The target is the cell division protein SepF from Fructilactobacillus sanfranciscensis.

Target sequence: MTENRIPDSQINIMEPRIFADAKSISNKLMSGNAVLIKMNNVQPATIRRIVDFLNGTVFAIDGSIQQIDEHVYLCAPKKFAIDGDVKQRFNKRLENKNDYSN

Starting minibinder sequence: QSAAERQLVALKYWKDMFAGLGPDSEEADKLFEAMEKKLKKALEDDDDFDEEEFKKYANQFMDFLEEAEEEEEAEEEEEEEEEEQ

A model of the two together, with the target as the first chain:
């Protein structure tokens, strides 16, 4: 088993504080991962700059960015369905029966 | 529509954002031109542009944007102090 091989798609939860943090978010998206971005304690101007940059990244990869709460955004690359495929992949991983005797 | 078209639009977004943030940079202009030229060639040849090369340019581009952001924030703070005084 190769330890450096994991599923292609992950959801990352990130809390950027400054615009420079947008680089890490953009790299995750370009690598095929979704990112949930929590900016609860970030100034509105900085939020806008981060989102503006990420709009370019998302557009380049044919992905999406949605505001799901006042200071929370979900960015996903093209291969993610925002409401379906991510749940399906997680359920498949839970086949090992913690509460699956339903 | 095509990956190259989408990448070219993204480049335009970032170029406009950079122009609104701060001073001209010859290095940033060269990066924009190199990237734009390659993307337009891919469109003319009906080819896809290399995704890894796109990522490389995008990362260099973010470095220029970070520098410009820091300079704009400093200038805004100075303007606010002058108005209050």
């Amino acid at each position: 088993m190769t330890e450096n091989r994991i599923p292609d798609s992950q959801i990352n939860i990130m809390e950027p504080r400054i615009f420079a943090d947008a680089k890490s978010i953009s790299n995750k998206l370009m690598s095929g991962n979704a990112v949930l971005i929590k900016m609860n304690n970030v100034q509105p101007a900085t939020i806008r700059r981060i989102v503006d940059f990420l709009n370019g990244t998302v557009f380049a990869i044919d992905g999406s960015i949605q505001q799901i709460d006042e200071h929370v955004y979900l960015c996903a690359p093209k291969k993610f369905a925002i409401d379906g495929d991510v749940k399906q992949r997680f359920n498949k991983r839970l086949e090992n029966k913690n509460d699956y005797s339903n | 529509q095509s990956a190259a078209e989408r990448q070219l639009v993204a480049l335009k977004y970032w170029k406009d954002m950079f122009a609104g943030l701060g001073p001209d940079s010859e290095e940033a202009d060269k990066l924009f031109e190199a990237m734009e030229k390659k993307l337009k060639k891919a469109l003319e040849d009906d080819d896809d542009f290399d995704e890894e090369e796109f990522k490389k340019y995008a990362n260099q581009f973010m470095d220029f944007l970070e520098e410009a952001e820091e300079e704009e924030e400093a200038e805004e703070e100075e303007e606010e102090e002058e108005e209050e005084q």

All structures and changes in binding described here are computational predictions, not laboratory measurements.

The first step introduces M62F/E72H into the starting binder and is computed to be favorable. On binder helix 3, M62 touches target K23 and F53, while F62 also reaches F19, A20 and A22, suggesting that the ring fills this largely nonpolar site more completely. H72 turns a marginal contact with target R49 into a hydrogen bond. Either mutation may be responsible, and the variant becomes the template, the best design so far and the basis for further mutation.

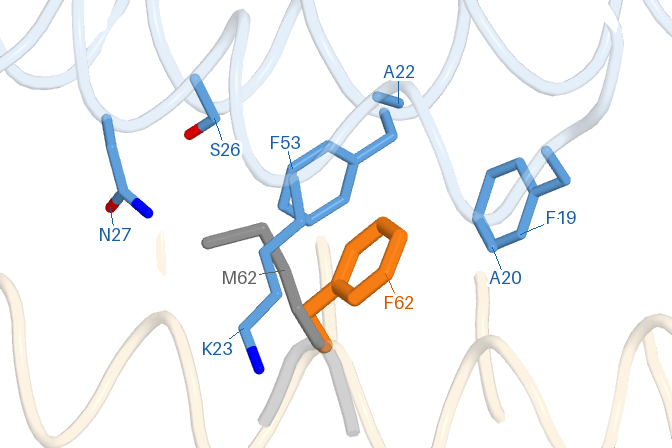
Binder M62F is shown with target F19, A20, A22, K23 and F53, with the old side chain in gray, the new one in orange and target residues in blue. Only one of the repeated predictions is pictured each time, with dashes for its possible hydrogen bonds; the text goes by what most predictions agree on, which may be fewer bonds.

With M17Q/E66N, predicted binding is essentially unchanged. On helix 1, M17 lies against target F19, D52 and F53, whereas the polar glutamine only grazes D52, and H72 also loses its hydrogen bond. These losses may be offset by binder F18 meeting target F19 and F53, and by N66 bonding to the backbone of target A20. The template is retained.

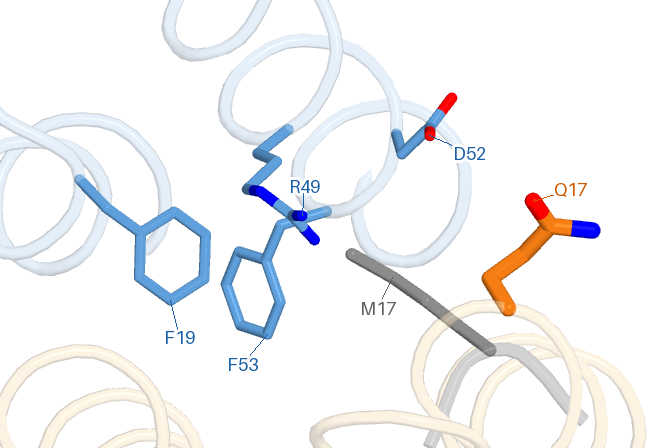
Binder M17Q is shown with target F19, R49, D52 and F53.

K55L/E69K/H72Y, all on helix 3, comes out behind in the prediction. Leucine keeps the contact of K55 with target M30 but loses N27 and the hydrogen bond to S31. Neither K69 nor Y72 engages target R49, whose positive charge may repel the new lysine.

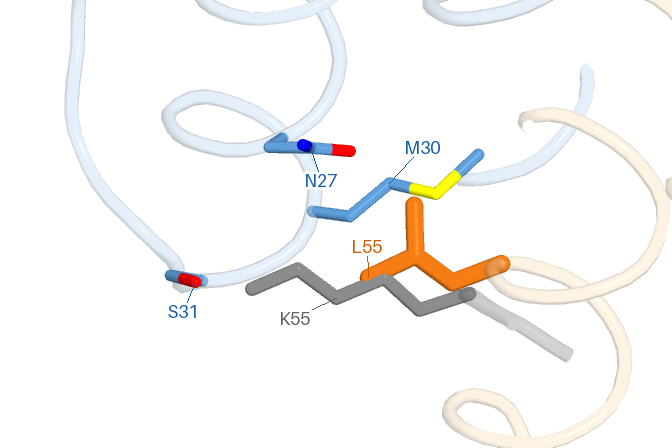
Binder K55L is shown with target N27, M30 and S31.

Predicted binding is much weaker for R6P/L21H, both on helix 1. R6 rests against target A60 and D62, while proline only skims F59 and A60 and, lacking a backbone NH, may disturb the helix. H21 gives up a faint contact with target R49. On helix 3, binder F54 leaves target M30 and K55 loses its bond to target S31.

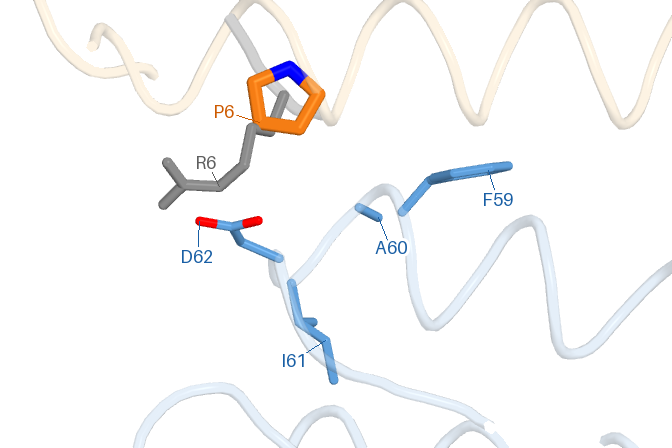
Binder R6P is shown with target F59, A60, I61 and D62.

The helix 3 combination D63E/L65E/E66D is computed to be unfavorable. L65E puts a charge where leucine covered target F19 and F53, probably a poor match for these rings. E63 loses the salt bridge to target K23, and the shorter D66 leaves target F19 and scarcely reaches A20. Binder E69 and H72 also lose their interactions with target R49.

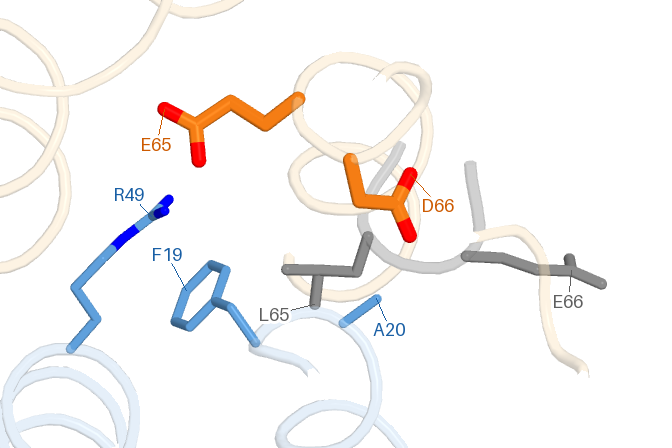
Binder L65E/E66D is shown with target F19, A20 and R49, with the old binder overlaid on the new pose.

Y13M/L65M comes out ahead in the prediction. On helix 1, Y13 contacts target D52, N55 and G56 and hydrogen-bonds to the D52 backbone. Methionine trades D52 for target F59, whose ring may suit a flexible, nonpolar neighbor. M65 touches target F19 and F53 as leucine did. The two contributions cannot be separated, and both mutations enter the template.

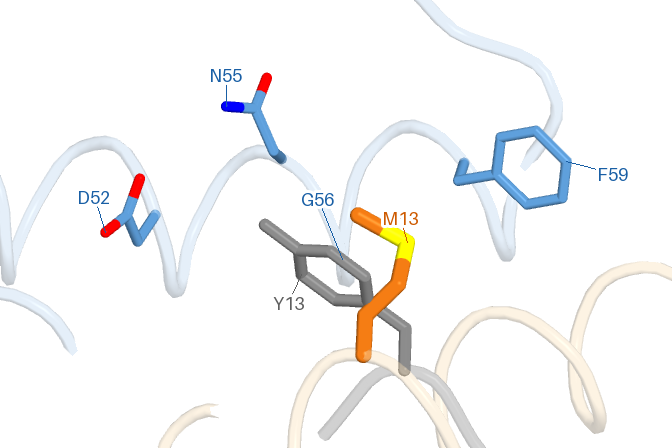
Binder Y13M is shown with target D52, N55, G56 and F59.

The next step, V9D/K55R, gives weaker predicted binding. Position 9 on helix 1 still meets target F59, but now presents a carboxylate to the ring, which likely carries a desolvation cost. Binder R6 also loses contact with that ring. R55 preserves the interactions with target M30 and S31 but not N27.

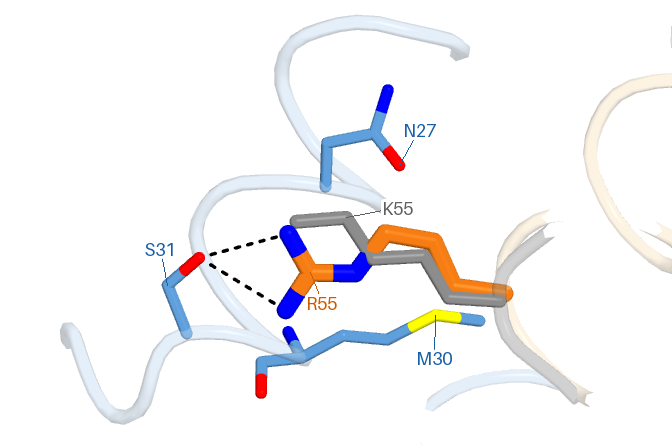
Binder K55R is shown with target N27, M30 and S31.

For D47E/E66N/E69N, predicted binding is stronger. Where E66 touches only target A20, N66 adds F19 and a hydrogen bond to the A20 backbone. N69 stays against target F19 and replaces a salt bridge to R49 with a hydrogen bond. Loop position 47 has no stable target contact in either form. E66N brought no net gain alongside M17Q, so its own share is uncertain. All three mutations are carried forward.

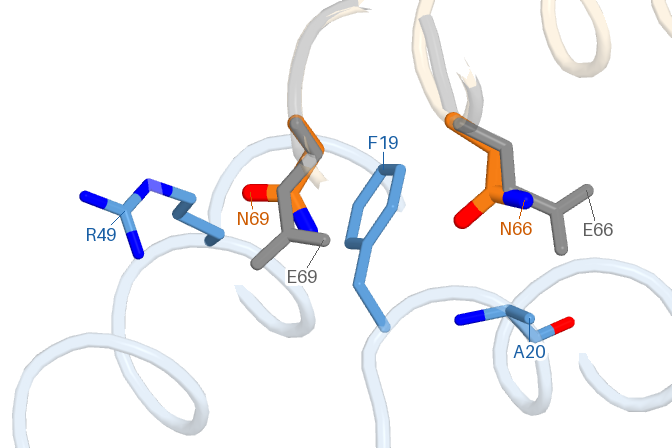
Binder E66N/E69N is shown with target F19, A20 and R49.

K55Y/F62W is computed to be unfavorable. Y55 touches target M30 and bonds to its backbone, but gives up N27 and S31, while binder F54 loses its own contact with M30. W62 meets the same target residues as F62, so the larger ring gains no new partner to offset these losses.

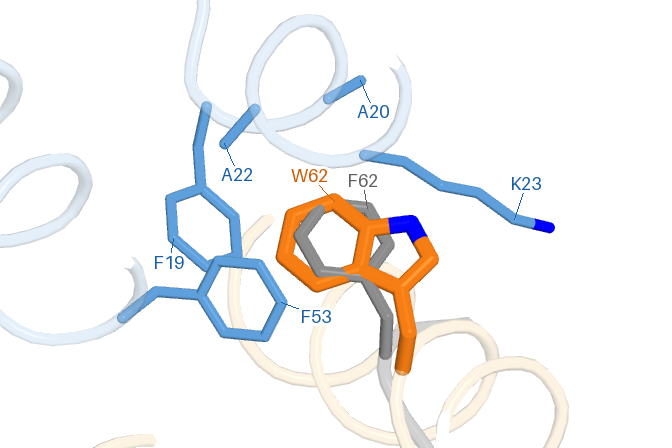
Binder F62W is shown with target F19, A20, A22, K23 and F53.

R6Q/A10L/E73D falls far behind in the prediction. The variant cannot be placed reliably on the target, so only the old contacts are informative. In the template, R6 lies across target F59, A60 and D62, and E73 on helix 3 bonds to target T46. A10 on helix 1 sits against target G56 and A60, a close approach that may leave no room for leucine.

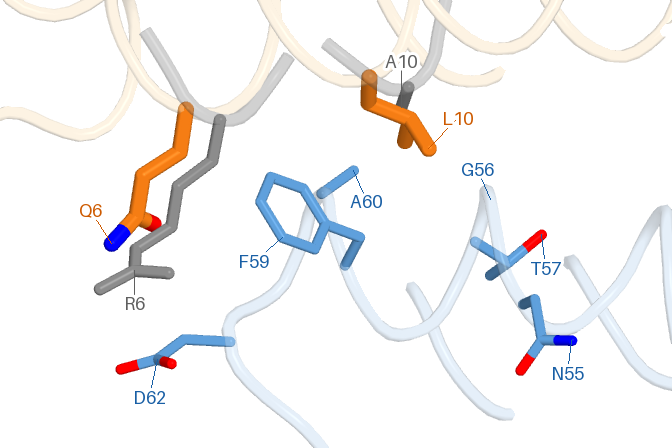
Binder R6Q/A10L is shown with target G56, F59, A60 and D62, with the variant overlaid on the template's pose.

With Q7F/D63E/N69S/E80D, predicted binding is much weaker. The short S69 loses the hydrogen bond to target R49 and only brushes F19. F7 on helix 1 settles against target A60, while binder F54 loses both A60 and M30, suggesting that the new ring disturbs neighboring packing. E63 keeps the salt bridge to target K23 here, and position 80 makes no lasting contact before or after.

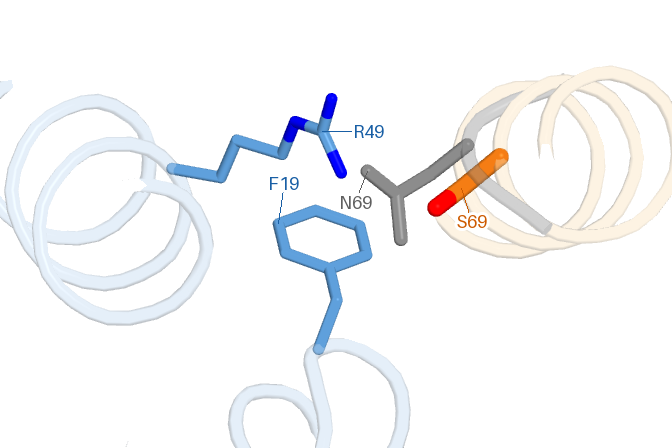
Binder N69S is shown with target F19 and R49.

R6S/N66H/N69H/E76D is computed to be strongly unfavorable. S6 no longer reaches target D62, and H66 lacks the bond to the target A20 backbone. Further along helix 3, shortening E76 to aspartate removes a salt bridge to target R49. H69 still bonds to R49, so the other losses are the likelier causes.

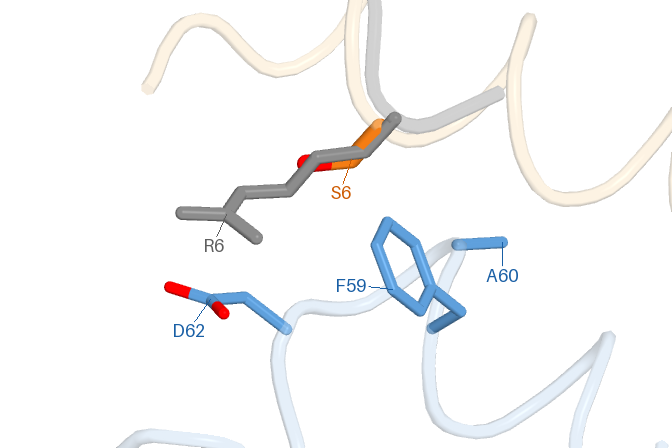
Binder R6S is shown with target F59, A60 and D62.

Q1M/V9I comes out about level with the template in the prediction. Isoleucine lies against target F59 just as valine does, consistent with a site that accepts either branched nonpolar residue. M1 gives the binder's N-terminus a new contact with the same ring, without evident benefit. Neither mutation is kept.

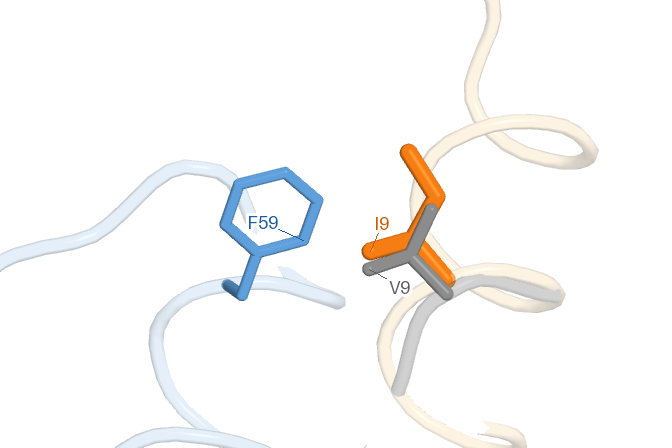
Binder V9I is shown with target F59, with the old binder overlaid on the new pose.

Predicted binding is far weaker after R6Q/D63R. Q6 retains target A60 and D62 but loses F59. The charge reversal at binder position 63 removes the salt bridge to target K23 and may repel that lysine. The nearby hydrogen bonds from binder K55 and N59 to target S31 and N27 disappear as well.

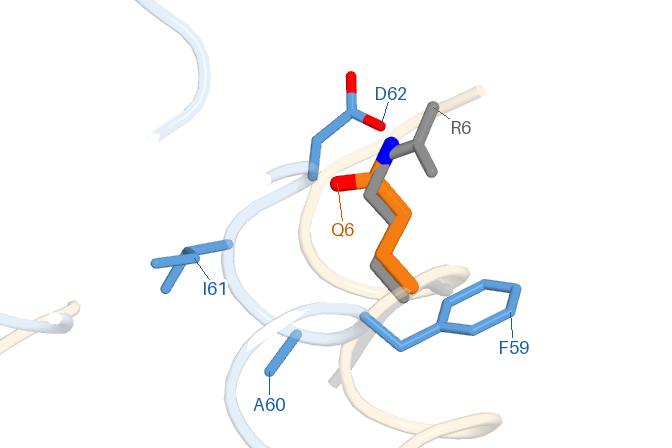
Binder R6Q is shown with target F59, A60, I61 and D62.

R6E/F62I/N69D/E76Q is computed to be highly unfavorable. No dependable binding geometry emerges, leaving the new contacts unknown. The step removes the arginine beside target D62, the ring that spans target F19 and F53, and both a hydrogen bond partner and a salt bridge partner of target R49. The effect cannot be assigned to any one mutation.

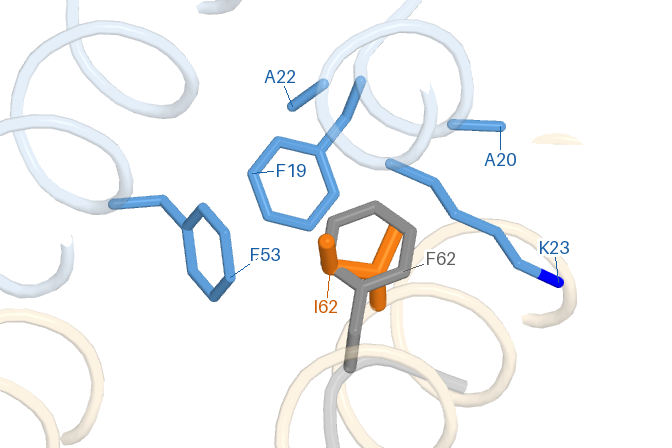
Binder F62I is shown with target F19, A20, A22, K23 and F53.

In the prediction, R6E/E73R comes out far behind. E6 still touches target A60 and D62, but loses F59 and brings its negative charge close to that of D62, probably causing repulsion. R73 loses the hydrogen bond that glutamate made to target T46, which may also contribute.

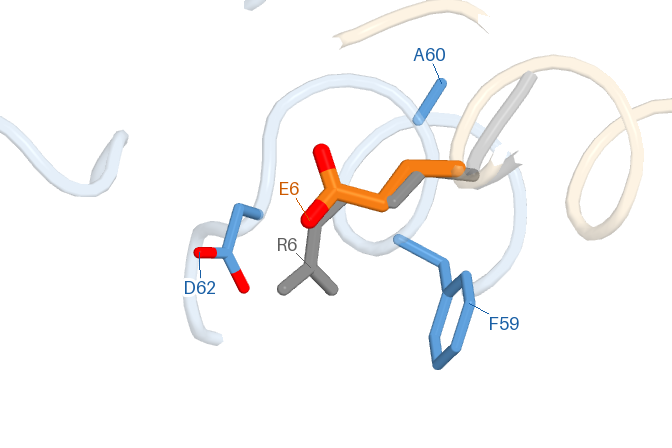
Binder R6E is shown with target F59, A60 and D62.

M13F/F62L yields weaker predicted binding. F13 contacts target D52 in place of N55, G56 and F59. Like tyrosine at this position, it seems less able than methionine to reach F59. L62 keeps target A22, K23 and F53 but loses F19 and A20, and binder N66 no longer bonds to the A20 backbone.

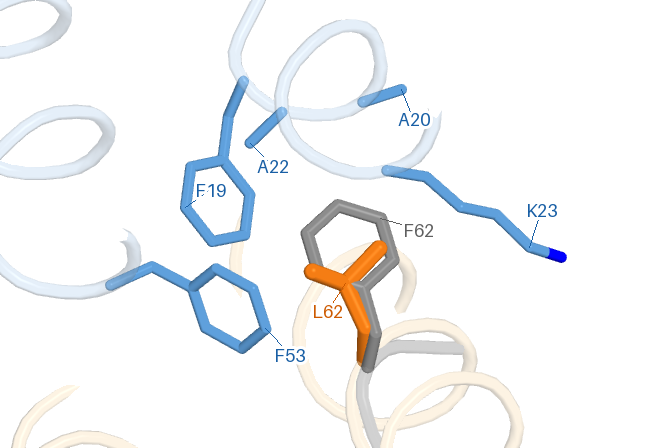
Binder F62L is shown with target F19, A20, A22, K23 and F53.

The pair F62L/E76R is computed to be unfavorable. Leucine reaches target F19 this time but again misses A20, while R76 exchanges the salt bridge to target R49 for a hydrogen bond to target Q43. Both F62L variants suggest that leucine underfills the site, although neither tests it alone.

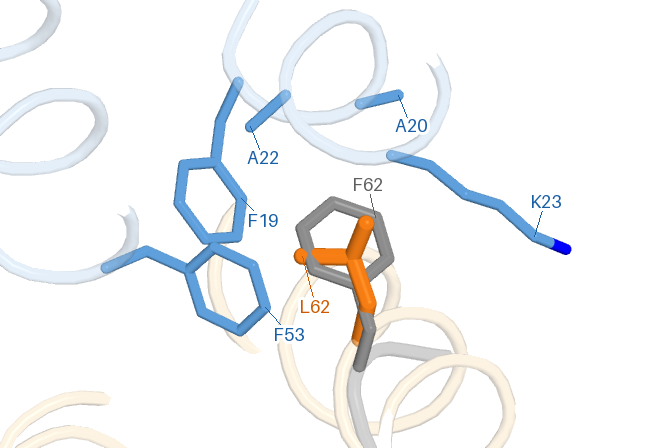
Target F19, A20, A22, K23 and F53 are shown around binder F62L.

A19D/P23Q/A58V/E78A comes out ahead in the prediction. On helix 3, A58 hardly reaches target M30, whereas the larger valine rests against it, plausibly closing a small nonpolar gap. Binder M65 also regains contact with target F19. Binder positions 19 (helix 1), 23 (loop) and 78 (helix 3) have no stable target contacts in either form, though indirect effects are possible. All four mutations are kept.

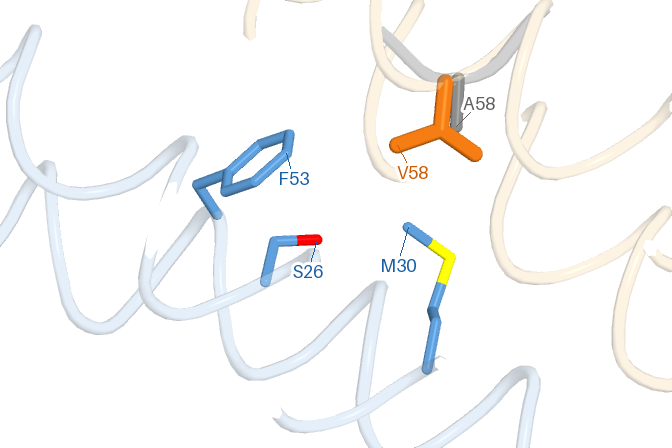
Binder A58V is shown with target S26, M30 and F53.

This last template is the best design overall, carrying Y13M/A19D/P23Q/D47E/A58V/M62F/L65M/E66N/E69N/E72H/E78A. Its predicted binding is much stronger than that of the starting binder, and its interface is modelled with confidence.

Final sequence: QSAAERQLVALKMWKDMFDGLGQDSEEADKLFEAMEKKLKKALEDDEDFDEEEFKKYVNQFFDFMNEANEEHEAEEEAEEEEEEQ

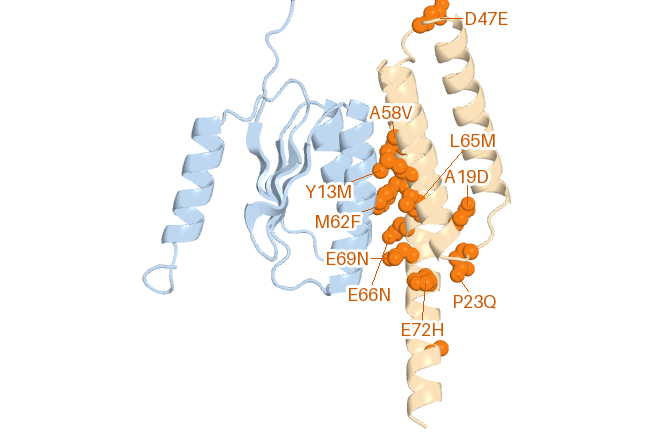
The final complex is shown with the target in pale blue, the binder in pale orange and side chains that differ from the start as orange spheres.

Against SepF, the predictions favor two binder helices that cover a nonpolar surface and form polar bonds around its edge, although preferences at single positions are inferred from combined mutations. On helix 1, they favor arginine at 6 beside target F59 and D62, valine or isoleucine at 9, a small residue at 10 against target G56 and A60, and methionine at 13. W14, which is never varied, and M17 cover target F53.

On helix 3, the predictions favor phenylalanine at 62 against target F19 and F53, supported by nonpolar M65, with F54 and V58 over target M30. Around this core, binder K55, N59 and D63 pair with target S31, N27 and K23, respectively. N66 bonds to the target A20 backbone, and N69 and H72 to target R49. Changes to avoid, judging by the variants predicted to bind more weakly, are replacing R6, K55 or F62, adding bulk at 10, placing acidic residues at 9 or 65, and introducing positive charge at 63, 69 or 76, near target K23 and R49.